User: What chemical problem does this site pose? The target is a glutaredoxin from Oscillospiraceae: MKATIYGTLICPDCVELKEWLGAHPEKIGWTWVDITESTQNLKDFLAVRDKSHVFDDVRAAGNIGIPCFVMENGQVVLDAEQACTMLDTAQGE
The starting nanobody, numbered sequentially along its chain, is: QVQLQESGGGLVQPGGSLRLSCAASGTILSRSANGWYRQAPGKERELVASILKGGLPGYAESVEGRFTISRDNVKNTLYLQMNSLKPEDTAMYYCRDFRYQSWGQGTQVTVSS

Computed backbone of the complex, before any changes:
Amino acid sequence: MKATIYGTLICPDCVELKEWLGAHPEKIGWTWVDITESTQNLKDFLAVRDKSHVFDDVRAAGNIGIPCFVMENGQVVLDAEQACTMLDTAQGE
Amino acid sequence: QVQLQESGGGLVQPGGSLRLSCAASGTILSRSANGWYRQAPGKERELVASILKGGLPGYAESVEGRFTISRDNVKNTLYLQMNSLKPEDTAMYYCRDFRYQSWGQGTQVTVSS
Repeated sequence: MKATIYGTLICPDCVELKEWLGAHPEKIGWTWVDITESTQNLKDFLAVRDKSHVFDDVRAAGNIGIPCFVMENGQVVLDAEQACTMLDTAQGE
Repeated sequence: QVQLQESGGGLVQPGGSLRLSCAASGTILSRSANGWYRQAPGKERELVASILKGGLPGYAESVEGRFTISRDNVKNTLYLQMNSLKPEDTAMYYCRDFRYQSWGQGTQVTVSS
């Protein structure tokens, strides 16, 4: 299973996650999208953030909601431990 | 403020085992992701193993199945159990806290007959 991960290296949680992913290069299929690198990357993230119910509390609190995992099957996950467990478990097949 | 002290390195024969320790002060390791890097002579420093706040580990392909990362939250200490050691594992090993981007001083591991 693959995931698109939206984040930025200004965010400490994203920095930690990206460094951890470095020990999982080819066994966990992931693509990093830096939302501060271009307006298109930001728009791609906002399209997810504005529509997904996973962000209901995030939107209400005025938080950004990163790092954000969009799984290949369309599932949106904000909890990094849960997302990485899902990706790691899928490779056990 | 954040201090990381590695220990447990040494000289070992191929096929041998070592356990590295990293004692931390000025931070609580369980509140961040942390891991082990290594640097062999003439090479860039590379990530070997890492562990998330909740304990989910990750390994470089070159060490998977041979190395095990763990963290003792009571002792505030990160460990790397290294089994089936090979000459290519020879390197200076560094502990790193990923939130504060802190480094230890390193501990030398030499795998040689």

Model: The binder must cover a largely helical surface where the target's aromatic Trp20 lies among acidic residues: Asp13, Glu16, Glu19 and Glu81. That means burying a greasy ring while giving the nearby charges partners or access to water. All structures and binding effects described here are computed, not measured.

User: What happens with asparagine in place of the binder's Leu52 and leucine in place of Arg96?

Model: This variant is predicted to be strongly deleterious against the parent, the best design so far. Leu52 in CDR2 lies against the target's Trp20 and Glu81, while Arg96 in CDR3 pairs with its Glu19. The variant cannot be placed reliably, and either lost hydrophobic contact or lost charge could be responsible.

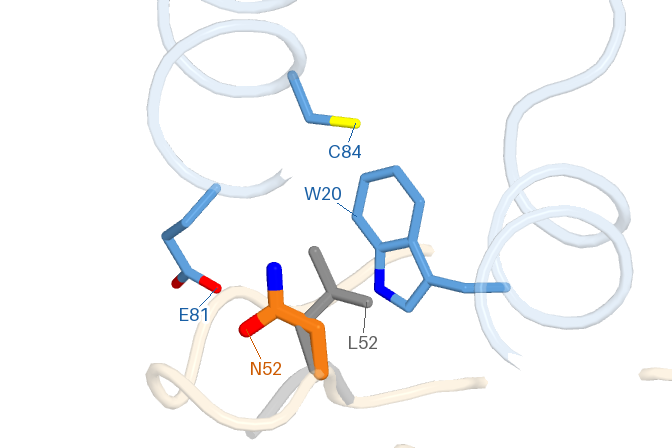
Asparagine in place of Leu52, overlaid on the parent's pose, with the old side chain gray, the new orange, and target Trp20, Glu81 and Cys84 blue. Here and below, any dashes link polar atoms that lie close in one sampled model; a bond that most other predictions lack is treated as absent in the text.

User: And tyrosine in place of Phe98?

Model: That is predicted to be deleterious, and the binding mode becomes uncertain. This CDR3 ring rests on the target's Glu16, Glu19 and Trp20, where an added hydroxyl may be hard to accommodate.

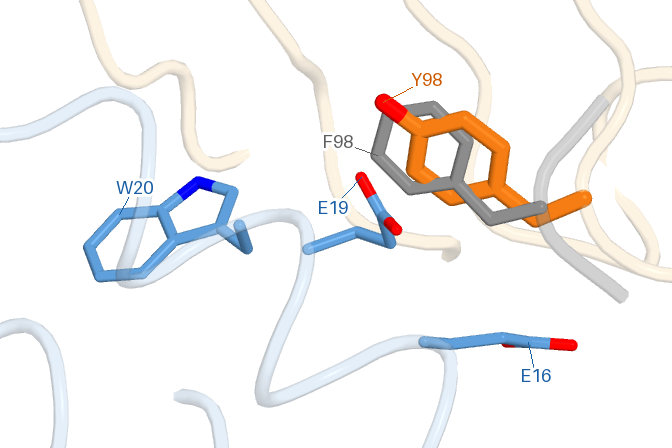
Tyrosine in place of Phe98, with target Glu16, Glu19 and Trp20.

User: Alanine in place of Gly54, with leucine in place of Tyr59?

Model: The pair is predicted to be neutral, so the parent stays. In CDR2, Ala54 turns a glancing contact with the target's Glu81 into packing and a backbone hydrogen bond, without evident gain. Leu59, like the tyrosine, only brushes its Ala23 and His24.

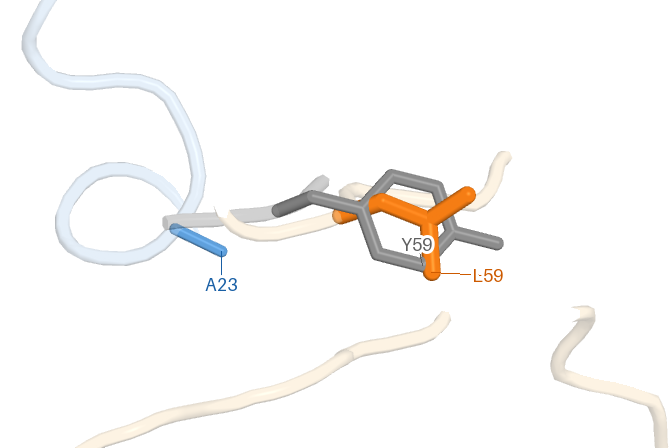
Leucine in place of Tyr59, with target Ala23.

User: Leucine in place of Ile51, with tyrosine in place of Gly58?

Model: Together they are predicted to be deleterious. Both CDR2 positions skim the target's Trp20, and Gly58 also its Ala23 and His24. The new contacts are uncertain, but a ring may not fit where glycine sits.

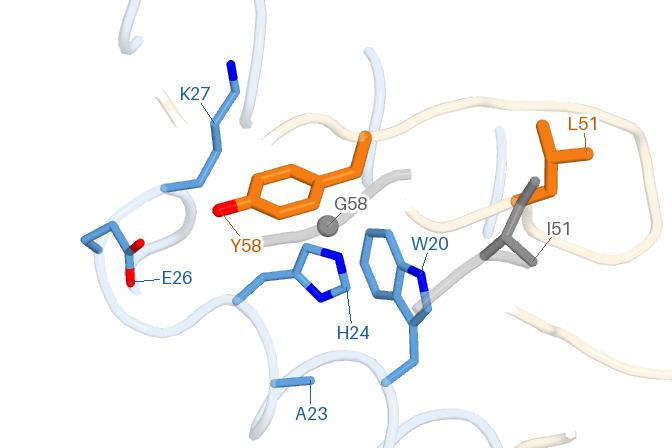
Tyrosine in place of Gly58 and leucine in place of Ile51, with target Trp20, Ala23 and His24.

User: Arginine in place of Lys53, with tyrosine in place of Phe98?

Model: This is predicted to be deleterious, with no dependable pose. Arginine could in principle keep Lys53's salt bridge from CDR2 to the target's Asp13. Tyr98 is unfavorable by itself, so little can be concluded about the arginine.

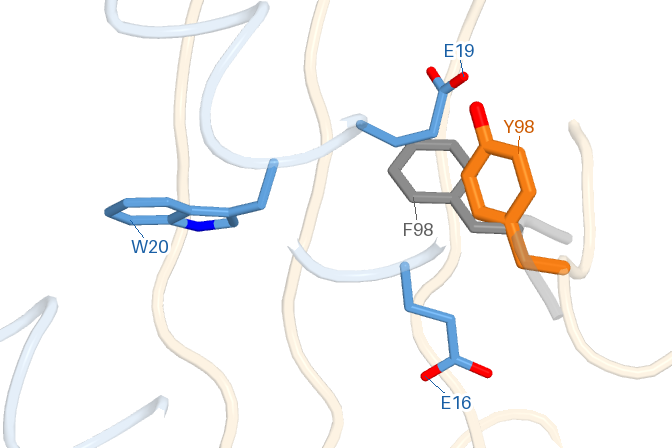
Tyrosine in place of Phe98, with target Glu16, Glu19 and Trp20.

User: Alanine in place of Gly54, with leucine in place of Phe98?

Model: The combination is predicted to be strongly deleterious, and its docking is unresolved. Ala54 is tolerated in another pairing, so suspicion falls on Leu98, which lacks a flat ring to lay against the target's Glu16, Glu19 and Trp20.

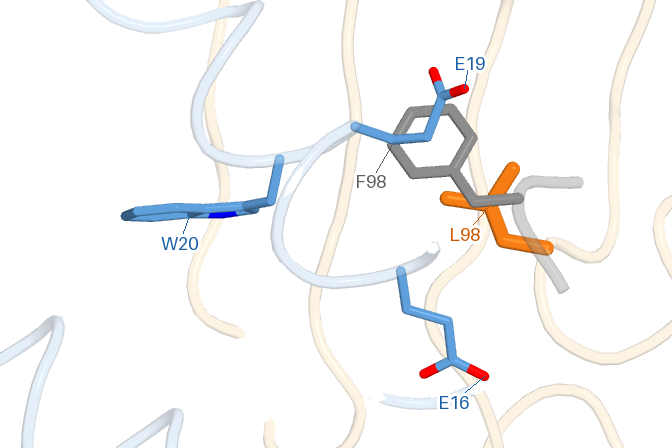
Leucine in place of Phe98, with target Glu16, Glu19 and Trp20.

User: What about leucine in place of Ile51 alone?

Model: It is predicted to be neutral and is not kept. Either isomer merely grazes the target's Trp20. This points to Tyr58 as the likelier problem in their shared variant.

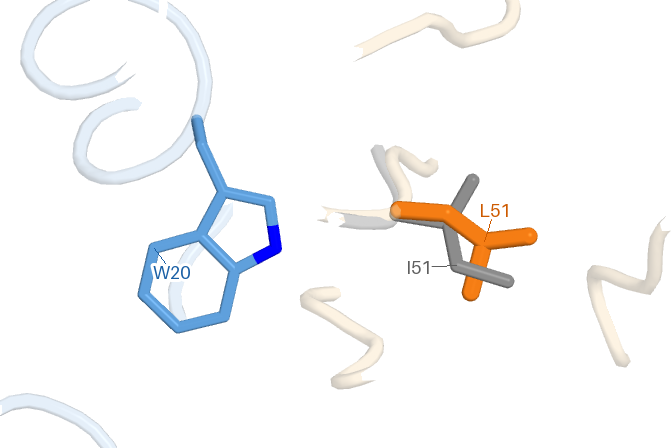
Leucine in place of Ile51, with target Trp20.

User: Histidine in place of Gly58?

Model: That substitution is predicted to be deleterious, leaving the pose in doubt. Glycine lies close to the target's Trp20, Ala23 and His24, so a ring may crowd them or strain the binder's backbone.

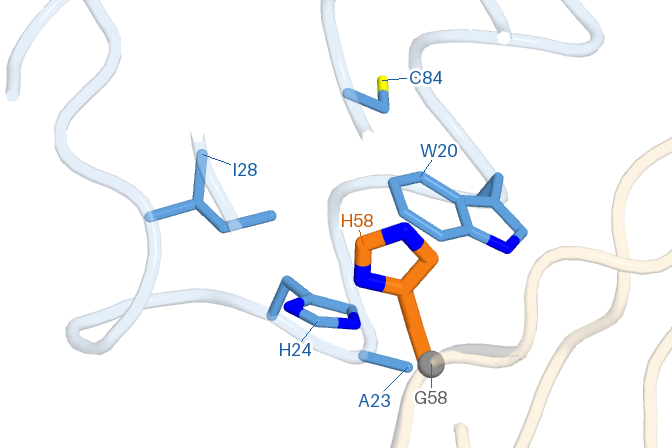
Histidine in place of Gly58, overlaid on the parent's pose, with target Trp20, Ala23 and His24.

User: Aspartate in place of Leu52, with tryptophan in place of Phe98?

Model: These are predicted to be strongly deleterious, and no trustworthy complex emerges. Aspartate would put negative charge beside the target's Glu81, and tryptophan may be too bulky beside its Trp20. Their effects cannot be separated.

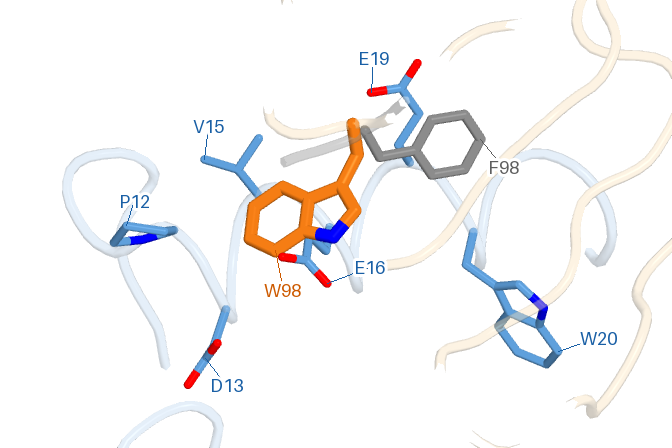
Tryptophan in place of Phe98, overlaid on the parent's pose, with target Glu16, Glu19 and Trp20.

User: Alanine in place of Gly55?

Model: The effect is predicted to be neutral, and the parent stands. With or without the methyl group, this CDR2 position hardly reaches the target's Glu81.

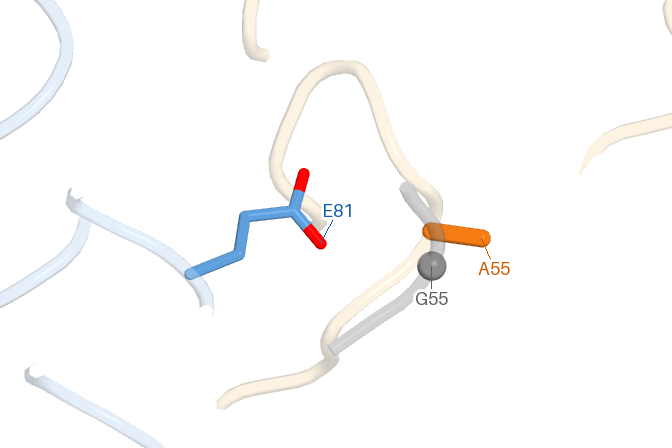
Alanine in place of Gly55, with target Glu81.

User: Histidine in place of Ser32, with threonine in place of Tyr59?

Model: This variant is predicted to be beneficial and becomes the parent. In CDR1, His32 packs against the target's Glu16, which serine only approaches, while Thr59 stays marginal to its Ala23 and His24. Meanwhile the binder's Lys53 loses its salt bridge to target Asp13, and Arg96 its packing on target Glu19. The histidine contact may explain the gain, but neither substitution is isolated.

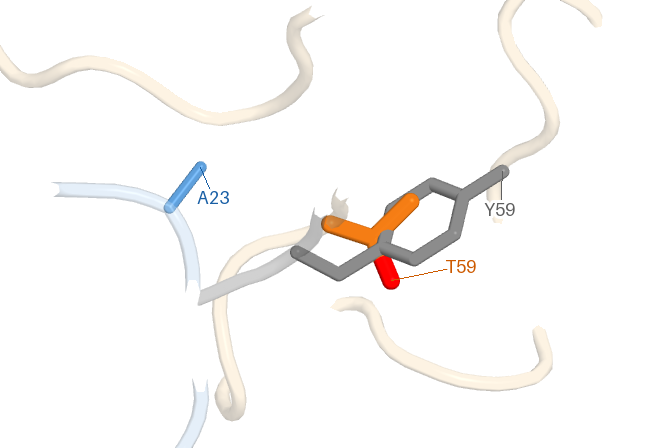
Threonine in place of Tyr59, with target Ala23.

User: Valine in place of Leu52, with tyrosine in place of Gly58?

Model: The result is predicted to be strongly deleterious, with the binder's placement unclear. Shorter valine may fall short of the target's Trp20 and Glu81, and position 58 again carries a ring, so both are suspect.

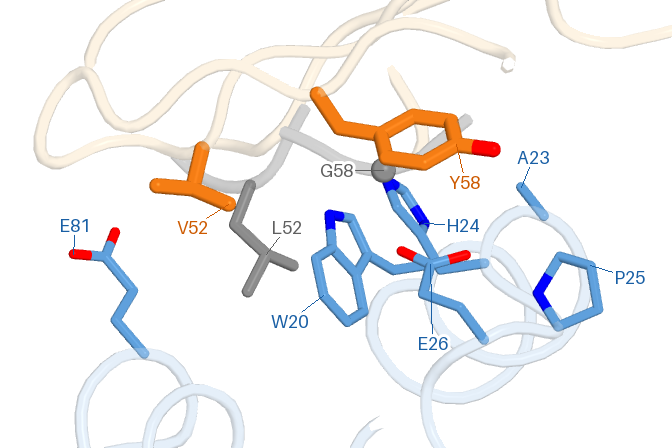
Tyrosine in place of Gly58 and valine in place of Leu52, with target Trp20, Ala23, His24 and Glu81.

User: Histidine in place of Ala33?

Model: On this parent it is predicted to be deleterious. The CDR1 residue keeps its backbone hydrogen bond to the target's Glu16 and adds packing there, and the binder's Leu52 gains contact with target Cys84. These contacts do not explain the decline.

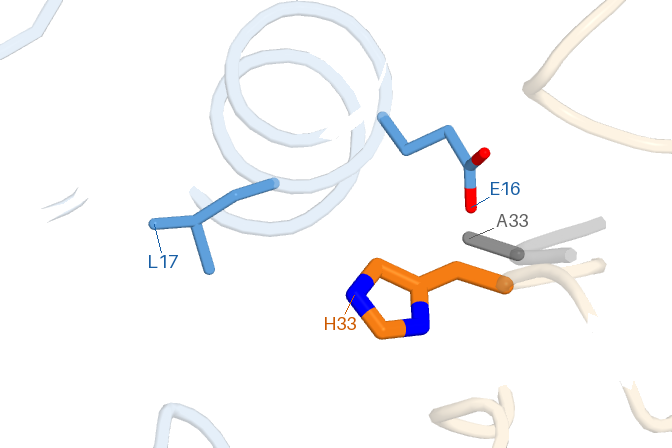
Histidine in place of Ala33, with target Glu16 and Leu17.

User: Methionine in place of Leu52?

Model: Methionine is predicted to be beneficial and is carried forward. It retains leucine's contacts with the target's Trp20 and Glu81 and extends to Ala80 and Cys84. Its longer, flexible, nonpolar chain probably fills the space between these helices better.

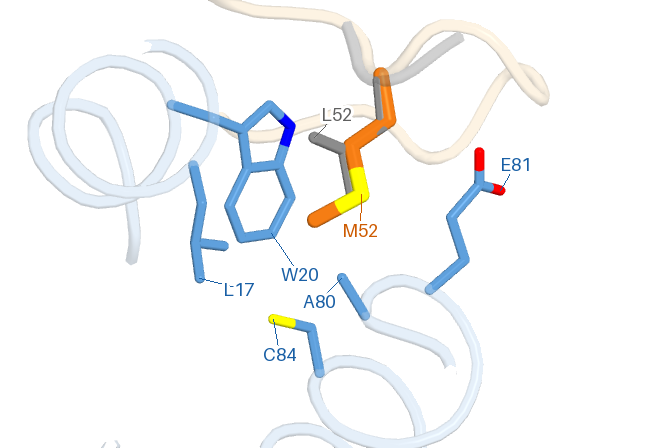
Methionine in place of Leu52, with target Trp20, Ala80, Glu81 and Cys84.

User: Glutamate in place of Ser50, with threonine in place of Ile51?

Model: This pair is predicted to be strongly deleterious and yields no credible arrangement. Ser50 in CDR2 nestles against the target's Trp20, hydrogen bonding to its backbone and side chain, while residue 51 is peripheral. A larger, negative residue at 50 is the likelier cause, though threonine may also disturb the fold.

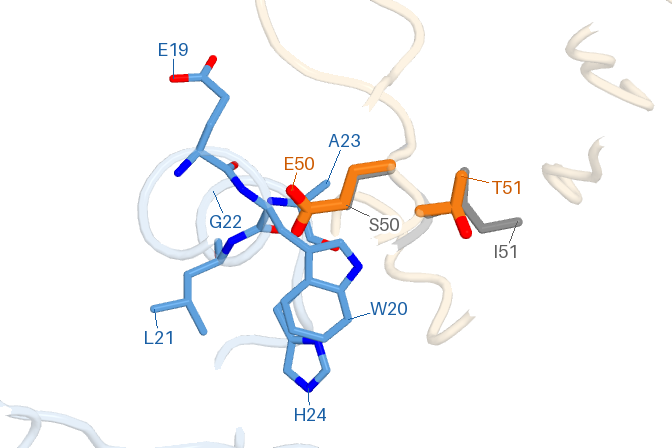
Glutamate in place of Ser50 and threonine in place of Ile51, overlaid on the parent's pose, with target Glu19, Trp20 and Ala23.

User: Arginine in place of Leu56, with asparagine in place of Pro57?

Model: They are predicted to be strongly deleterious, and the new contacts are undetermined. Leu56 in CDR2 covers the target's Trp20, Glu81 and Cys84 and makes a backbone hydrogen bond to Trp20, which Pro57 only skims. Burying a charge or losing proline's rigidity could each disrupt this.

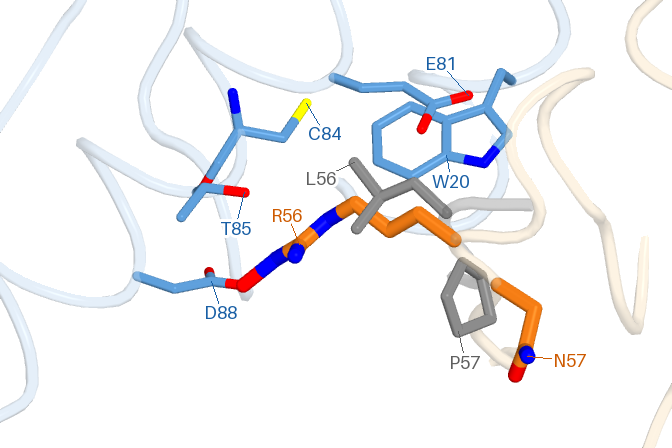
Arginine in place of Leu56 and asparagine in place of Pro57, with target Trp20, Glu81 and Cys84.

User: Histidine in place of Ala33, with lysine in place of Arg96?

Model: Together these are predicted to be beneficial, and both are kept. His33 preserves the backbone hydrogen bond to the target's Glu16 and packs on Glu16 and Trp20. Lys96 keeps the salt bridge to target Glu19 and restores packing there. Since His33 alone is unfavorable on the earlier parent, its value may depend on Lys96 or Met52, or lysine may supply the gain.

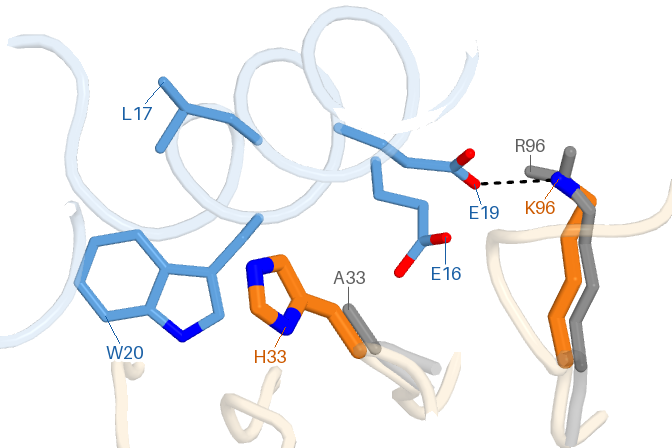
Histidine in place of Ala33 and lysine in place of Arg96, with target Glu16, Glu19 and Trp20.

User: Which design is best overall?

Model: That last variant, carrying His32, His33, Met52, Thr59 and Lys96. It is predicted to be far better than the start, with moderate confidence in its interface. Its sequence is: QVQLQESGGGLVQPGGSLRLSCAASGTILSRHHNGWYRQAPGKERELVASIMKGGLPGTAESVEGRFTISRDNVKNTLYLQMNSLKPEDTAMYYCKDFRYQSWGQGTQVTVSS

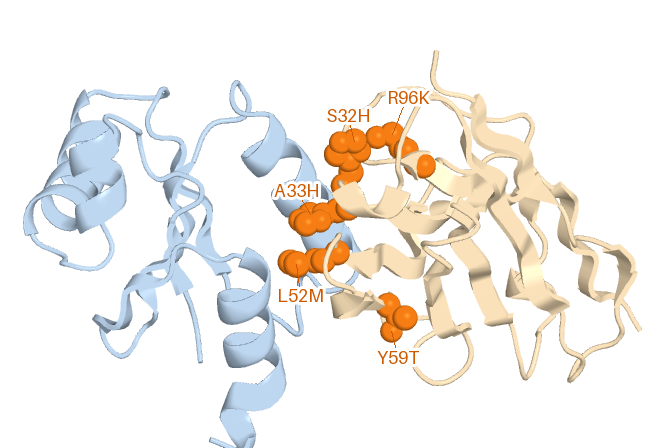
The final complex, with the target pale blue, the binder pale orange and side chains that differ from the start as orange spheres.

User: What does this target want from a binder?

Model: The predictions favor surrounding the target's Trp20 with the binder's small, hydrogen-bonding Ser50, nonpolar Met52 and Leu56, and aromatic Phe98. Around that core, binder Lys96 and Tyr37 engage target Glu19, Arg99 pairs with target Asp13 and Glu16, and framework Glu64 pairs with target Lys27. Histidines at binder positions 32 and 33 cover target Glu16, though their support comes only from combinations.

Binder positions 51, 54, 55 and 59 appear to tolerate some change. The predictions argue against rings at 58 and against replacing Phe98. Less directly, from paired substitutions, they discourage short or polar residues at 52 and charges at 50 or 56.